Antibody Fv design against a DUF6514 family protein

Target, a DUF6514 family protein from Fournierella sp. (possibly a single domain of it): MTAAVNEAPKAKHTFQYLPLAQVTRARGSKKFYPTYGLQVIADGFELFRLNDVTMDMVMMVRMANMCNEGNLEPCHLYEVIDNFFGGE

Starting Fv, heavy and light chains: VH: QVQLVQSGAEVKKPGSSVKVSCKASGYTLTRNYMHWVRQAPGQGLEWMGWINLNDGDTQYNEKFKGRVTITADKSTSTAYMELSSLRSEDTAVYYCAREFNGLRYWGQGTTVTVSS VL: DIQMTQSPSSLSASVGDRVTITCKASQNIGFNLAWYQQKPGKAPKSLISSGSLLHSGVPSRFSGSGSGTDFTLTISSLQPEDFATYFCQQNDDVTVTFGQGTKVEIK

Computed backbone of the complex, before any changes:
């Protein structure tokens, strides 16, 4: 039997990153365009959504797959987005 | 990394115009909304309008309609805000901010002082 | 326009205190709410988007919660660098509106 004092609570949530195909508009414009957002789910419950992340479906799916495979913690999401879509 | 660098402080007389620039650097942005937000001394944040950098569409806060013009030059990655018919109440710090699910990137601010 | 009402307008707190700031939208805005921190003489700094998503480099003592109309910013253990003014902002409409701000002052 171990006495694991001060061990952080088990913080391993299951996170899911789901691409959202969207048709959105330029803030009240009558023009609509296809785009991709991202739905983030923690332990089966929706945590938040990002809208209009990219128009590049292939790259969105690749990023979401990487996030899911690594069980990415949402606090790192912006770093990952910047690496995929921000460019250098 | 994305940076927004604004033009320097301005002192203007009532009735004149001011044009503030905001240059984006760090990487090429494919499409974005650039916003202008001002803050009078001791006051909160006041949204002035946005421009869609991709197609040039604009939207303005009704309070400033007729006095504010927002433009952009894609070749230089620079947005502009021009405010005309200046009054002393227009004394404020003027910020540009780039949208990505909220106003994610902010310029350093440009102080505009309107006095006789 | 969507009205954003922050509470309180100001508060006094000590280092180590738990601070809670609320923001109420006049209509359902989903998750489309952001929080900003501003120190005197500085541009606003993005803290949280989409109601609860922390920006890079924001300390984990900051958290956001809520959806729909009622949103909360929490600082779990206030630090000296957290004395600032905080703004919420709706990102659901063609126009943008900010809350009036909450000044967090040292007690």
């Amino acid at each position: 039997m171990t006495a694991a004092v001060n061990e952080a609570p088990k913080a391993k949530h299951t996170f899911q990153y789901l691409p959202l195909a969207q048709v959105t508009r330029a803030r009240g414009s009558k023009k609509f365009y296809p785009t991709y957002g991202l739905q983030v789910i923690a332990d089966g419950f929706e945590l938040f959504r990002l809208n209009d992340v990219t128009m590049d479906m292939v790259m969105m799916v690749r990023m979401a797959n990487m996030c899911n495979e690594g069980n990415l913690e949402p606090c790192h999401l912006y770093e990952v987005i910047d690496n995929f879509f921000g460019g250098e | 990394q994305v940076q927004l660098v604004q033009s320097g402080a301005e002192v203007k007389k009532p009735g004149s115009s001011v044009k503030v620039s905001c240059k984006a650097s760090g990487y090429t942005l494919t499409r974005n909304y650039m916003h202008w937000v001002r803050q009078a001394p001791g006051q909160g944040l006041e949204w002035m309008g946005w421009i869609n950098l991709n197609d040039g569409d604009t939207q303005y806060n009704e309070k400033f309609k007729g006095r504010v013009t927002i433009t952009a030059d894609k070749s230089t990655s620079t947005a502009y805000m021009e405010l005309s018919s200046l009054r002393s109440e227009d004394t404020a710090v003027y910020y540009c901010a780039r949208e990505f699910n909220g106003l994610r990137y902010w310029g350093q601010g440009t102080t505009v002082t309107v006095s006789s | 326009d969507i009205q954003m009402t922050q509470s309180p307008s100001s508060l006094s707190a000590s280092v180590g205190d738990r601070v809670t700031i609320t923001c109420k939208a006049s209509q359902n805005i989903g998750f489309n709410l952001a929080w900003y921190q501003q120190k005197p003489g500085k541009a606003p700094k993005s803290l949280i988007s989409s109601g609860s998503l922390l920006h890079s480099g924001v300390p984990s003592r900051f958290s956001g919660s809520g959806s729909g109309t009622d949103f909360t910013l929490t600082i779990s253990s206030l630090q000296p660098e957290d004395f600032a003014t905080y703004f919420c902002q709706q990102n659901d409409d063609v126009t943008v509106t900010f809350g009036q701000g909450t000044k967090v002052e040292i007690k």

The site on the target spanned a loop around Arg27, a stretch of strand and loop from Glu46 to Met55, and a helix bearing Tyr78, Ile81 and Asp82. Numbering is sequential along each chain and follows no antibody scheme. All structures, and all gains, losses and ties in binding, were computed rather than measured. Each trial was made on the baseline, the best design up to that point.

Trial 1. The edits were tyrosine in place of heavy His35 and lysine in place of heavy Tyr105, and the predicted verdict was neutral for binding. Both old residues had only grazed the target. Tyr35 hydrogen-bonded to target Arg27, while Lys105 and heavy Arg98 engaged target Glu88. However, light Asn91 lost its bond to Arg27 and heavy Tyr27 left target Gly86 and Gly87, so gains and losses may have cancelled. The baseline was unchanged.

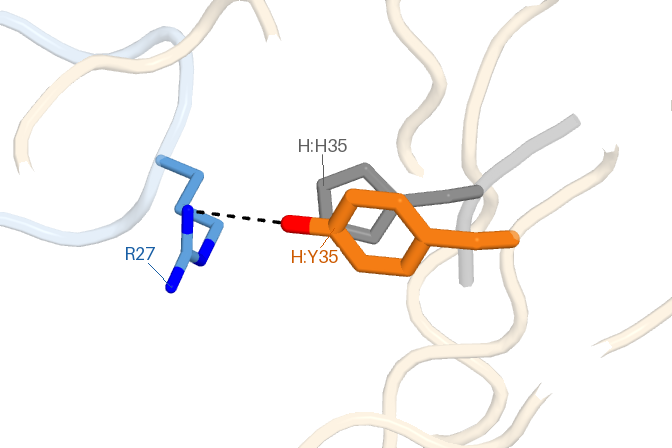
Tyrosine in place of heavy His35 beside target Arg27, with the old side chain gray, the new one orange and target residues blue. Only one of the repeated predictions is pictured each time, with dashes for its possible hydrogen bonds; a bond that most other predictions lack is treated as absent in the text.

Trial 2. With tryptophan in place of heavy Tyr27 and valine in place of heavy Phe100, the modelled interaction lost much strength against the baseline. Tyr27 had rested on target Gly86 and Gly87, and Phe100 on target Val53, Tyr78 and Ile81. The variant could not be placed reliably. Valine may have been too short for that hydrophobic patch, though tryptophan could share the blame.

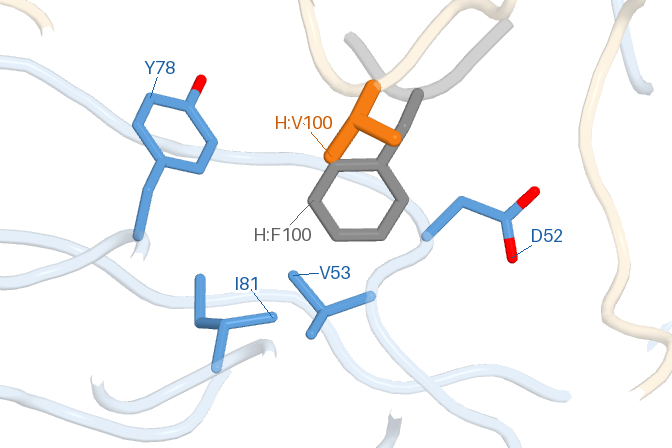
Valine in place of heavy Phe100, with target Val53, Tyr78 and Ile81.

Trial 3. Given lysine in place of heavy Arg104 and tryptophan in place of light Leu53, affinity was expected to fall sharply. Arg104 had lain against target Tyr78 and formed a salt bridge with Asp82, while Leu53 sat among target Phe48, Leu50, Leu77 and Tyr78. No dependable pose emerged. Lysine keeps the charge but lacks arginine's flat end, and tryptophan may have crowded the leucine's niche.

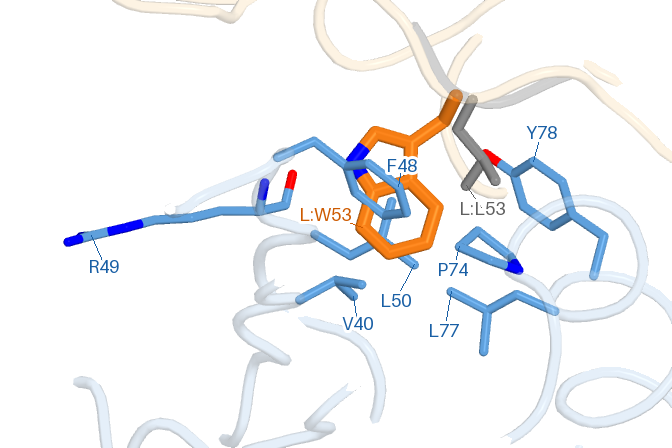
Tryptophan in place of light Leu53, overlaid among target Phe48, Leu50, Leu77 and Tyr78.

Trial 4. Owing to asparagine in place of heavy Arg31 and lysine in place of light Leu54, the modelled complex strengthened. Arg31 had packed against target Tyr33 and Met55, hydrogen-bonded to Thr35 and paired with Asp52, whereas Asn31 merely brushed Asp52. Light position 54 stayed at the fringe of target Cys75 and Tyr78. These contacts did not explain the gain. Both edits entered the baseline.

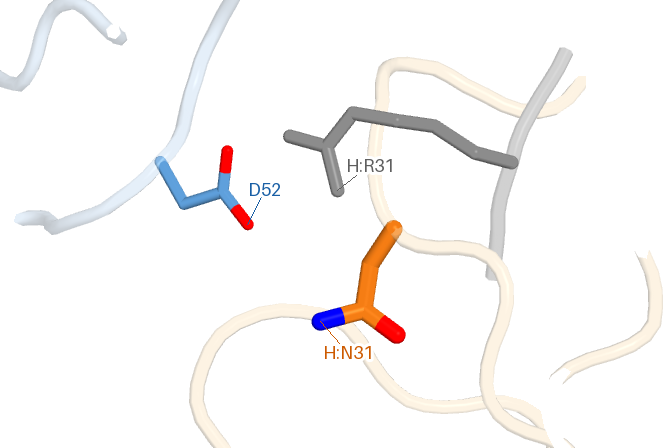
Asparagine in place of heavy Arg31, overlaid beside target Asp52.

Trial 5. Methionine in place of heavy Asn101 and tryptophan in place of light Phe31 were predicted to be strongly destabilizing for binding. Asn101 had touched target Leu50 and hydrogen-bonded to the Asn51 backbone, and Phe31 had covered target Glu46, Phe48 and Arg49. The variant's position was uncertain. Methionine cannot replace the amide's bond, and tryptophan may have fitted the strand poorly.

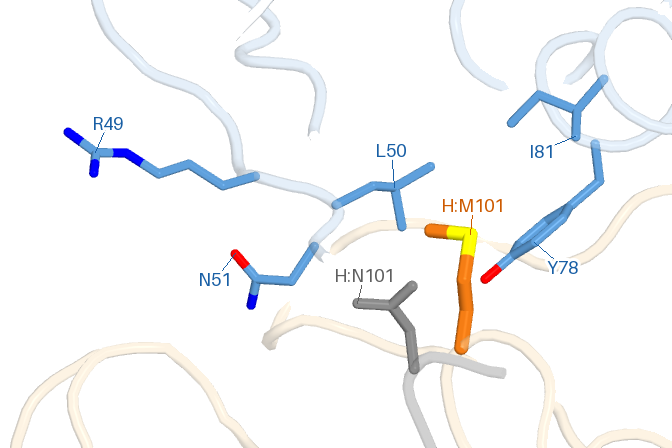
Methionine in place of heavy Asn101, overlaid near target Leu50 and Asn51.

Trial 6. The variant with valine in place of light Phe31 and alanine in place of light Ser49 made a far weaker predicted interaction than the baseline. It had no trustworthy pose. The edits removed the ring lying along the target strand and the framework hydroxyl bonded to target Tyr78, and either loss could have mattered.

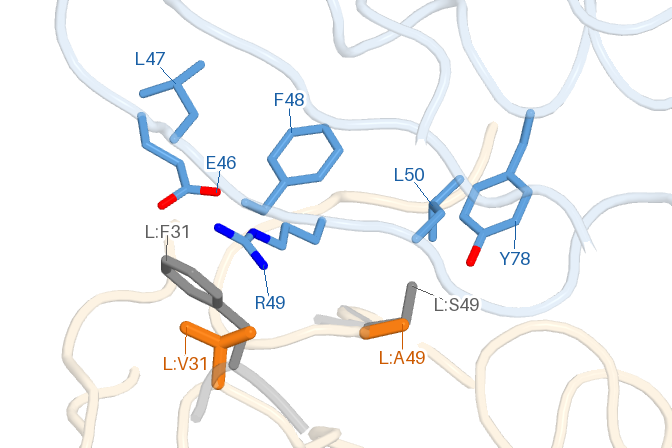
Valine in place of light Phe31 and alanine in place of light Ser49, overlaid with target Glu46, Phe48, Arg49 and Tyr78.

Trial 7. With leucine in place of light Ser52 and tryptophan in place of light Leu53, predicted affinity dropped steeply. Ser52 had only skimmed target Leu47 and Phe48, next to the well-packed Leu53. The binding mode was unresolved. As in trial 3, tryptophan may have been too bulky, although it was never tested alone.

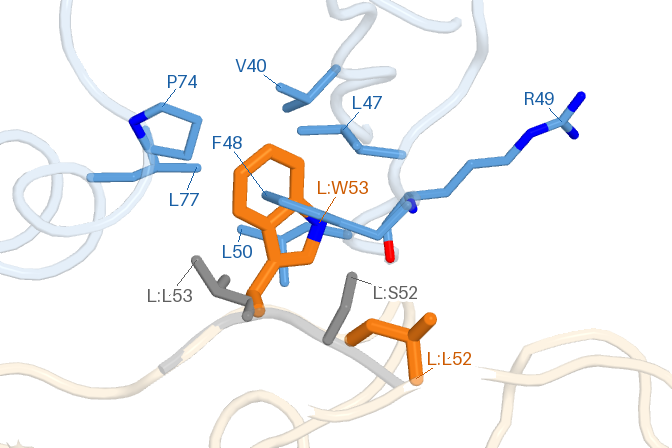
Leucine in place of light Ser52 and tryptophan in place of light Leu53, overlaid near target Leu47, Phe48, Leu50 and Leu77.

Trial 8. Asparagine in place of both light Ser52 and light Leu53 greatly weakened the computed complex. No reliable placement was found. Asparagine is close to leucine in size, but burying its polar amide against target Phe48, Leu50 and Leu77 would probably be costly.

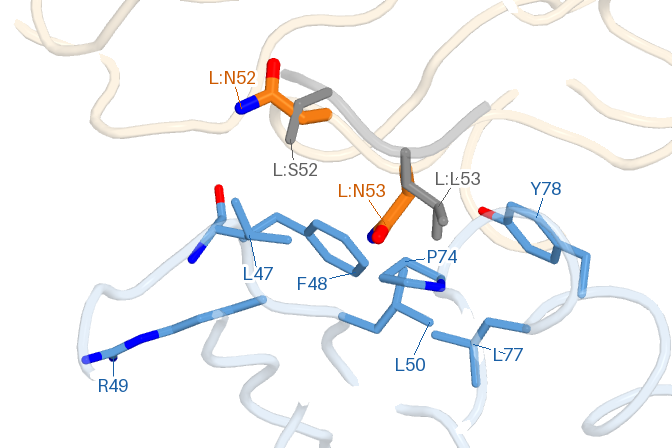
Asparagine in place of light Ser52 and Leu53, overlaid near target Phe48, Leu50, Leu77 and Tyr78.

Trial 9. The edits were aspartate in place of heavy Glu99 and valine in place of light Leu53, and the predicted verdict was strongly destabilizing. Glu99 had formed a salt bridge with target Arg27. Each edit kept the chemistry but shortened the side chain, so lost reach toward Arg27 or into the Leu53 niche was plausible. There was no firm pose to confirm this.

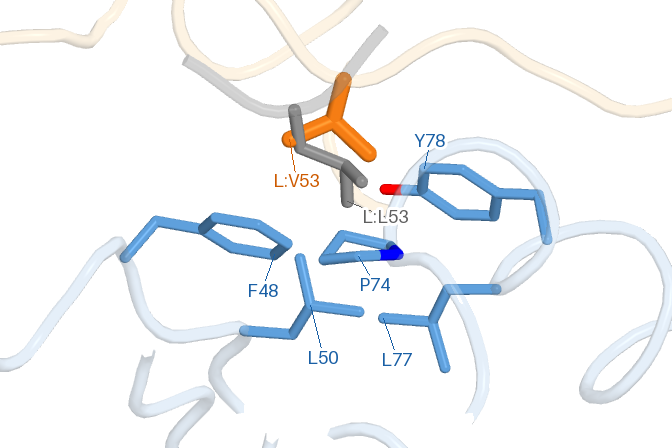
Valine in place of light Leu53, with target Phe48, Leu50, Leu77 and Tyr78.

Trial 10. With phenylalanine in place of heavy Tyr33 and asparagine in place of light Asp93, the modelled interaction fell far below the baseline. Tyr33 had packed against target Arg27, and Asp93 had bonded to it through the backbone. The variant's pose was unreliable. Neither contact obviously needed the hydroxyl or charge that was removed, though losing a negative charge near arginine may have hurt.

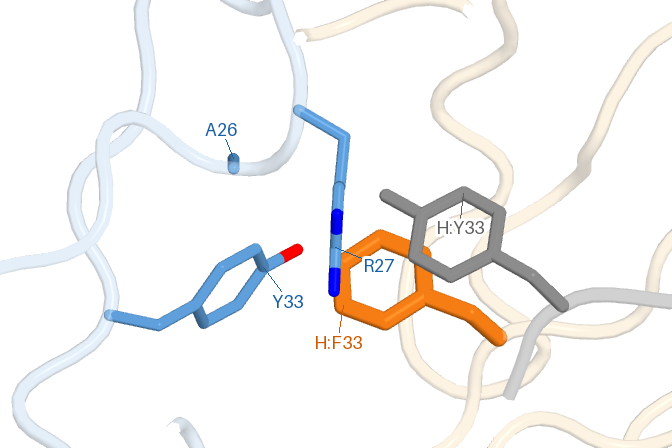
Phenylalanine in place of heavy Tyr33, with target Ala26, Arg27 and Tyr33.

Trial 11. Given phenylalanine in place of both heavy Leu29 and heavy Asn101, affinity was expected to decrease greatly. In this baseline, Leu29 had packed against target Ile81 and Phe85. The variant found no convincing position. Like methionine earlier, phenylalanine at 101 could not bond to the target Asn51 backbone, and the larger residue at 29 may have added strain.

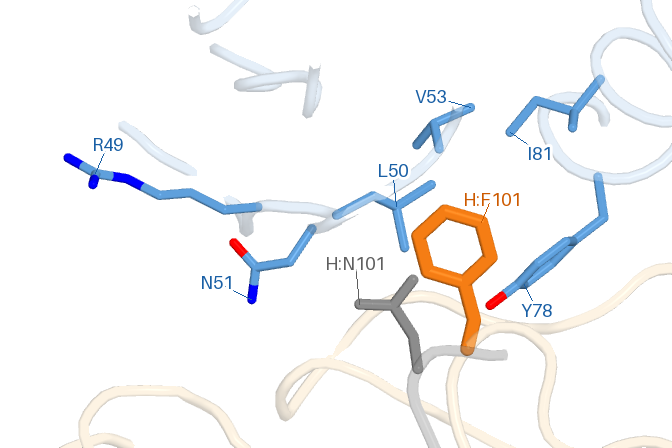
Phenylalanine in place of heavy Asn101, overlaid near target Leu50, Asn51 and Val53.

Trial 12. Owing to threonine in place of light Ser56 and phenylalanine in place of light Val96, the predicted complex grew stronger. Position 56 remained marginal to target Tyr78 and Glu79. Phe96 packed against target Arg27, which valine had scarcely reached, and aromatic rings suit arginine's flat, charged end. Heavy Thr30 and Asn31 also settled against target Met55 and Asp52, respectively. The added packing may have outweighed the lost hydrogen bonds from light Asn91 and Asp93 to Arg27. Both edits were carried forward.

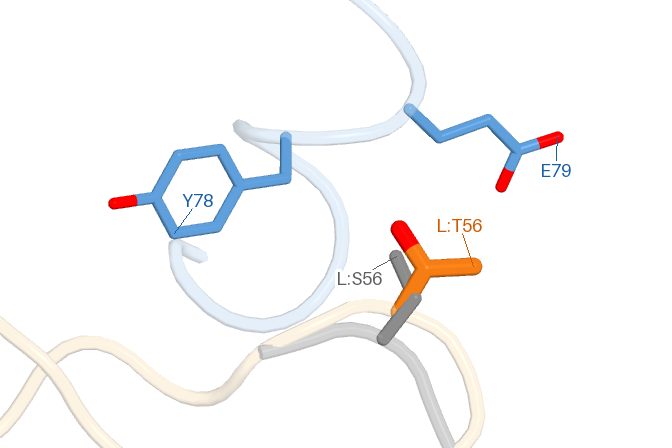
Threonine in place of light Ser56, beside target Tyr78 and Glu79.

Trial 13. Leucine in place of heavy Tyr27 and tyrosine in place of light Thr56 were computed to be highly destabilizing for binding. Tyr27 had by now been hydrogen-bonded to target Asp82 and packed against Phe85 and Gly86, but leucine held no lasting contact. Tyr56 gained packing on target Glu79, which apparently did not compensate.

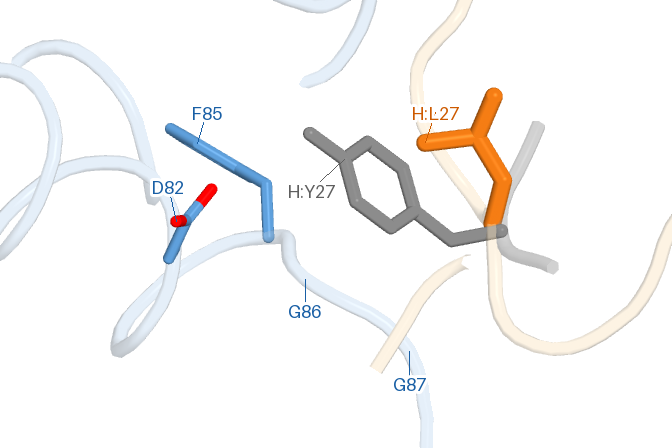
Leucine in place of heavy Tyr27, with target Asp82, Phe85 and Gly86.

Trial 14. The variant with tyrosine in place of heavy Phe100 and glutamine in place of heavy Tyr105 lost much predicted strength against the baseline. Its pose was uncertain. Tyr105 had hardly met target Asp82, so suspicion fell more on position 100, where an added hydroxyl may have suited the packing against target Val53 and Tyr78 poorly.

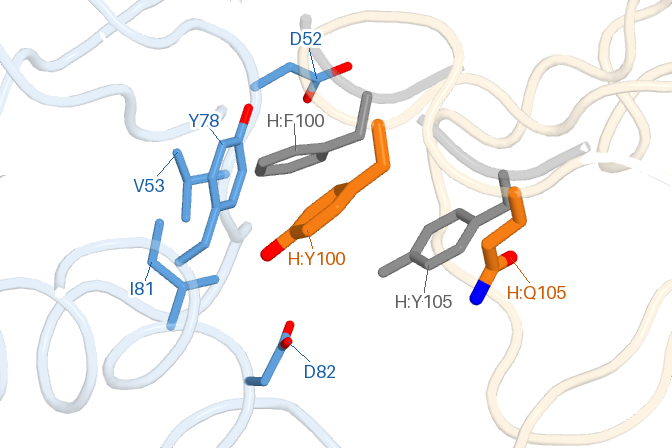
Tyrosine in place of heavy Phe100 and glutamine in place of heavy Tyr105, overlaid near target Val53, Tyr78 and Asp82.

Trial 15. With asparagine in place of heavy Asp55 and proline in place of heavy Phe100, expected affinity declined steeply. Asp55 had lain against target Lys31, so neutralizing it may have removed an attraction. Proline gave up the aromatic ring and could have distorted CDR-H3. The variant could not be positioned with confidence.

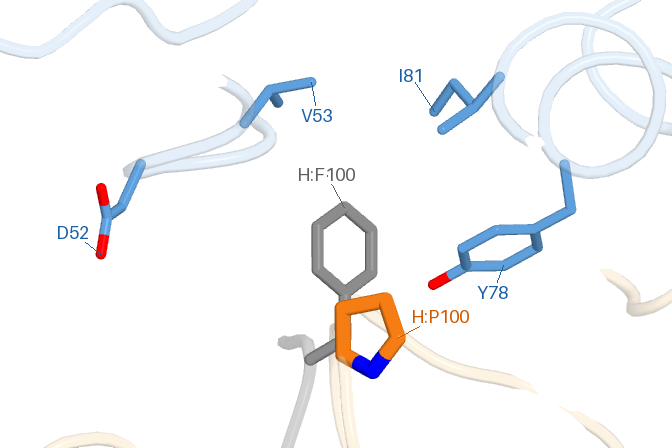
Proline in place of heavy Phe100, with target Val53, Tyr78 and Ile81.

Trial 16. Owing to valine in place of heavy Thr30 and tyrosine in place of light Phe31, the modelled complex weakened greatly. Val30 still packed against target Thr54 and Met55 and traded Asp52 for Val53, but lost threonine's hydrogen bond to the Thr54 backbone. Tyr31 kept the strand packing and added a bond to target Glu46. The missing backbone bond may have contributed, but the contacts hardly explained so large a fall.

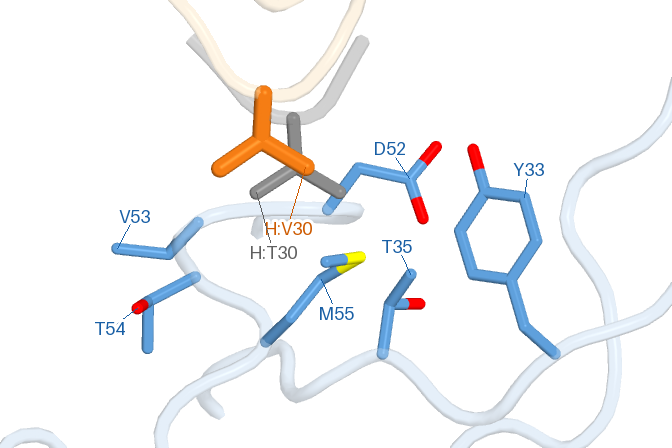
Valine in place of heavy Thr30, with target Asp52, Val53, Thr54 and Met55.

Trial 17. The edits were histidine in place of heavy Asn31 and glutamine in place of light His55, and the predicted verdict was stabilizing. Asn31 had touched target Asp52, whereas His31 packed against target Tyr33 and Met55, plausible partners for a flat ring. Gln55 preserved the contact with target Tyr78. The gain came despite heavy Tyr27 leaving target Phe85 and Gly86 and heavy Thr30 leaving Met55. Both edits joined the baseline.

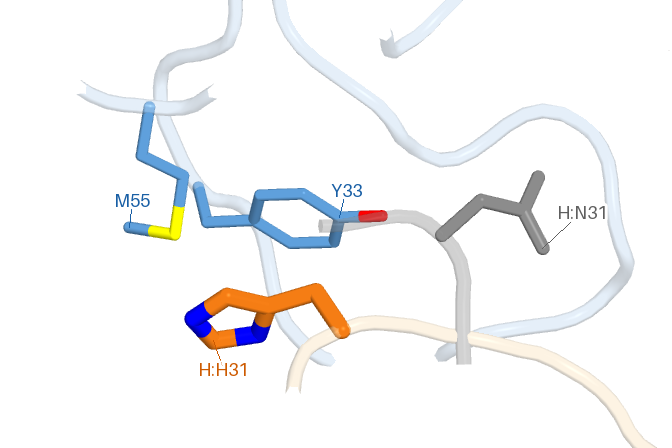
Histidine in place of heavy Asn31, overlaid beside target Tyr33 and Met55.

Trial 18. With leucine in place of heavy Phe100 and histidine in place of light Phe31, the computed interaction was far weaker than the baseline's. Leu100 retained target Val53, Tyr78 and Ile81, but light His31 kept no stable hold on the strand. The pose shifted: light Ser50 lost target Phe48 and Arg49, and light Leu53 lost Leu50. New bonds from heavy Tyr33 to the target Arg27 backbone and heavy Tyr105 to target Asp82 apparently did not offset this loosening of the light chain.

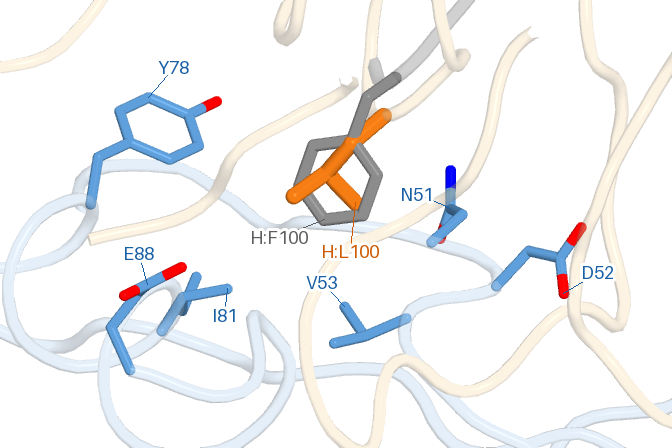
Leucine in place of heavy Phe100, with target Val53, Tyr78 and Ile81.

The best design came from trial 17 and carried heavy His31 with light Lys54, Gln55, Thr56 and Phe96. It was predicted to bind far better than the start, with moderate confidence in its interface.

Final Fv: VH: QVQLVQSGAEVKKPGSSVKVSCKASGYTLTHNYMHWVRQAPGQGLEWMGWINLNDGDTQYNEKFKGRVTITADKSTSTAYMELSSLRSEDTAVYYCAREFNGLRYWGQGTTVTVSS VL: DIQMTQSPSSLSASVGDRVTITCKASQNIGFNLAWYQQKPGKAPKSLISSGSLKQTGVPSRFSGSGSGTDFTLTISSLQPEDFATYFCQQNDDVTFTFGQGTKVEIK

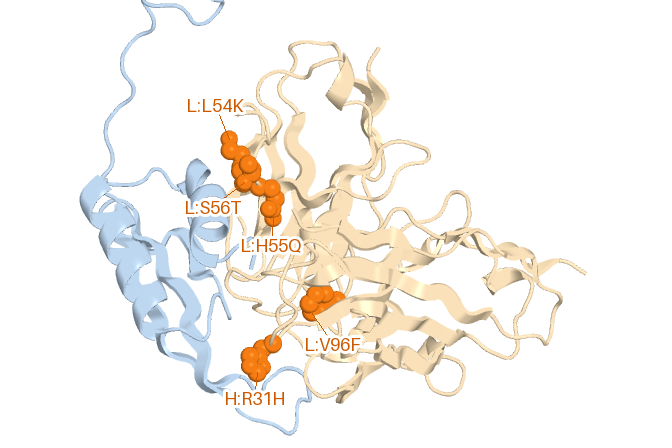
The final complex, with the target pale blue, the binder pale orange and side chains that differ from the start as orange spheres.

Because edits came in pairs, preferences at single positions remained inferences. The predictions favored a hydrophobic core, with heavy Phe100 on target Val53, Tyr78 and Ile81, light Leu53 among target Phe48, Leu50, Leu77 and Tyr78, and light Phe31 along the target strand. Around it they favored small polar side chains: heavy Asn101 and light Ser50 bonding to the target backbone, and light Ser49 to target Tyr78. Heavy Arg104 supplied a positive partner for target Asp82. Target Arg27 appeared to want the long acid of heavy Glu99 and an aromatic surround of heavy Tyr33, heavy Trp50 and light Phe96.

The predictions left most room for change at the rim, at heavy 31 and light 54 to 56, although tyrosine at light 56 was part of a poor pair. They argued against resizing the core residues or making them polar, putting hydrophobic side chains at heavy 101, replacing heavy Tyr27 or Thr30, and shortening or neutralizing the acids facing the target's Arg27 loop.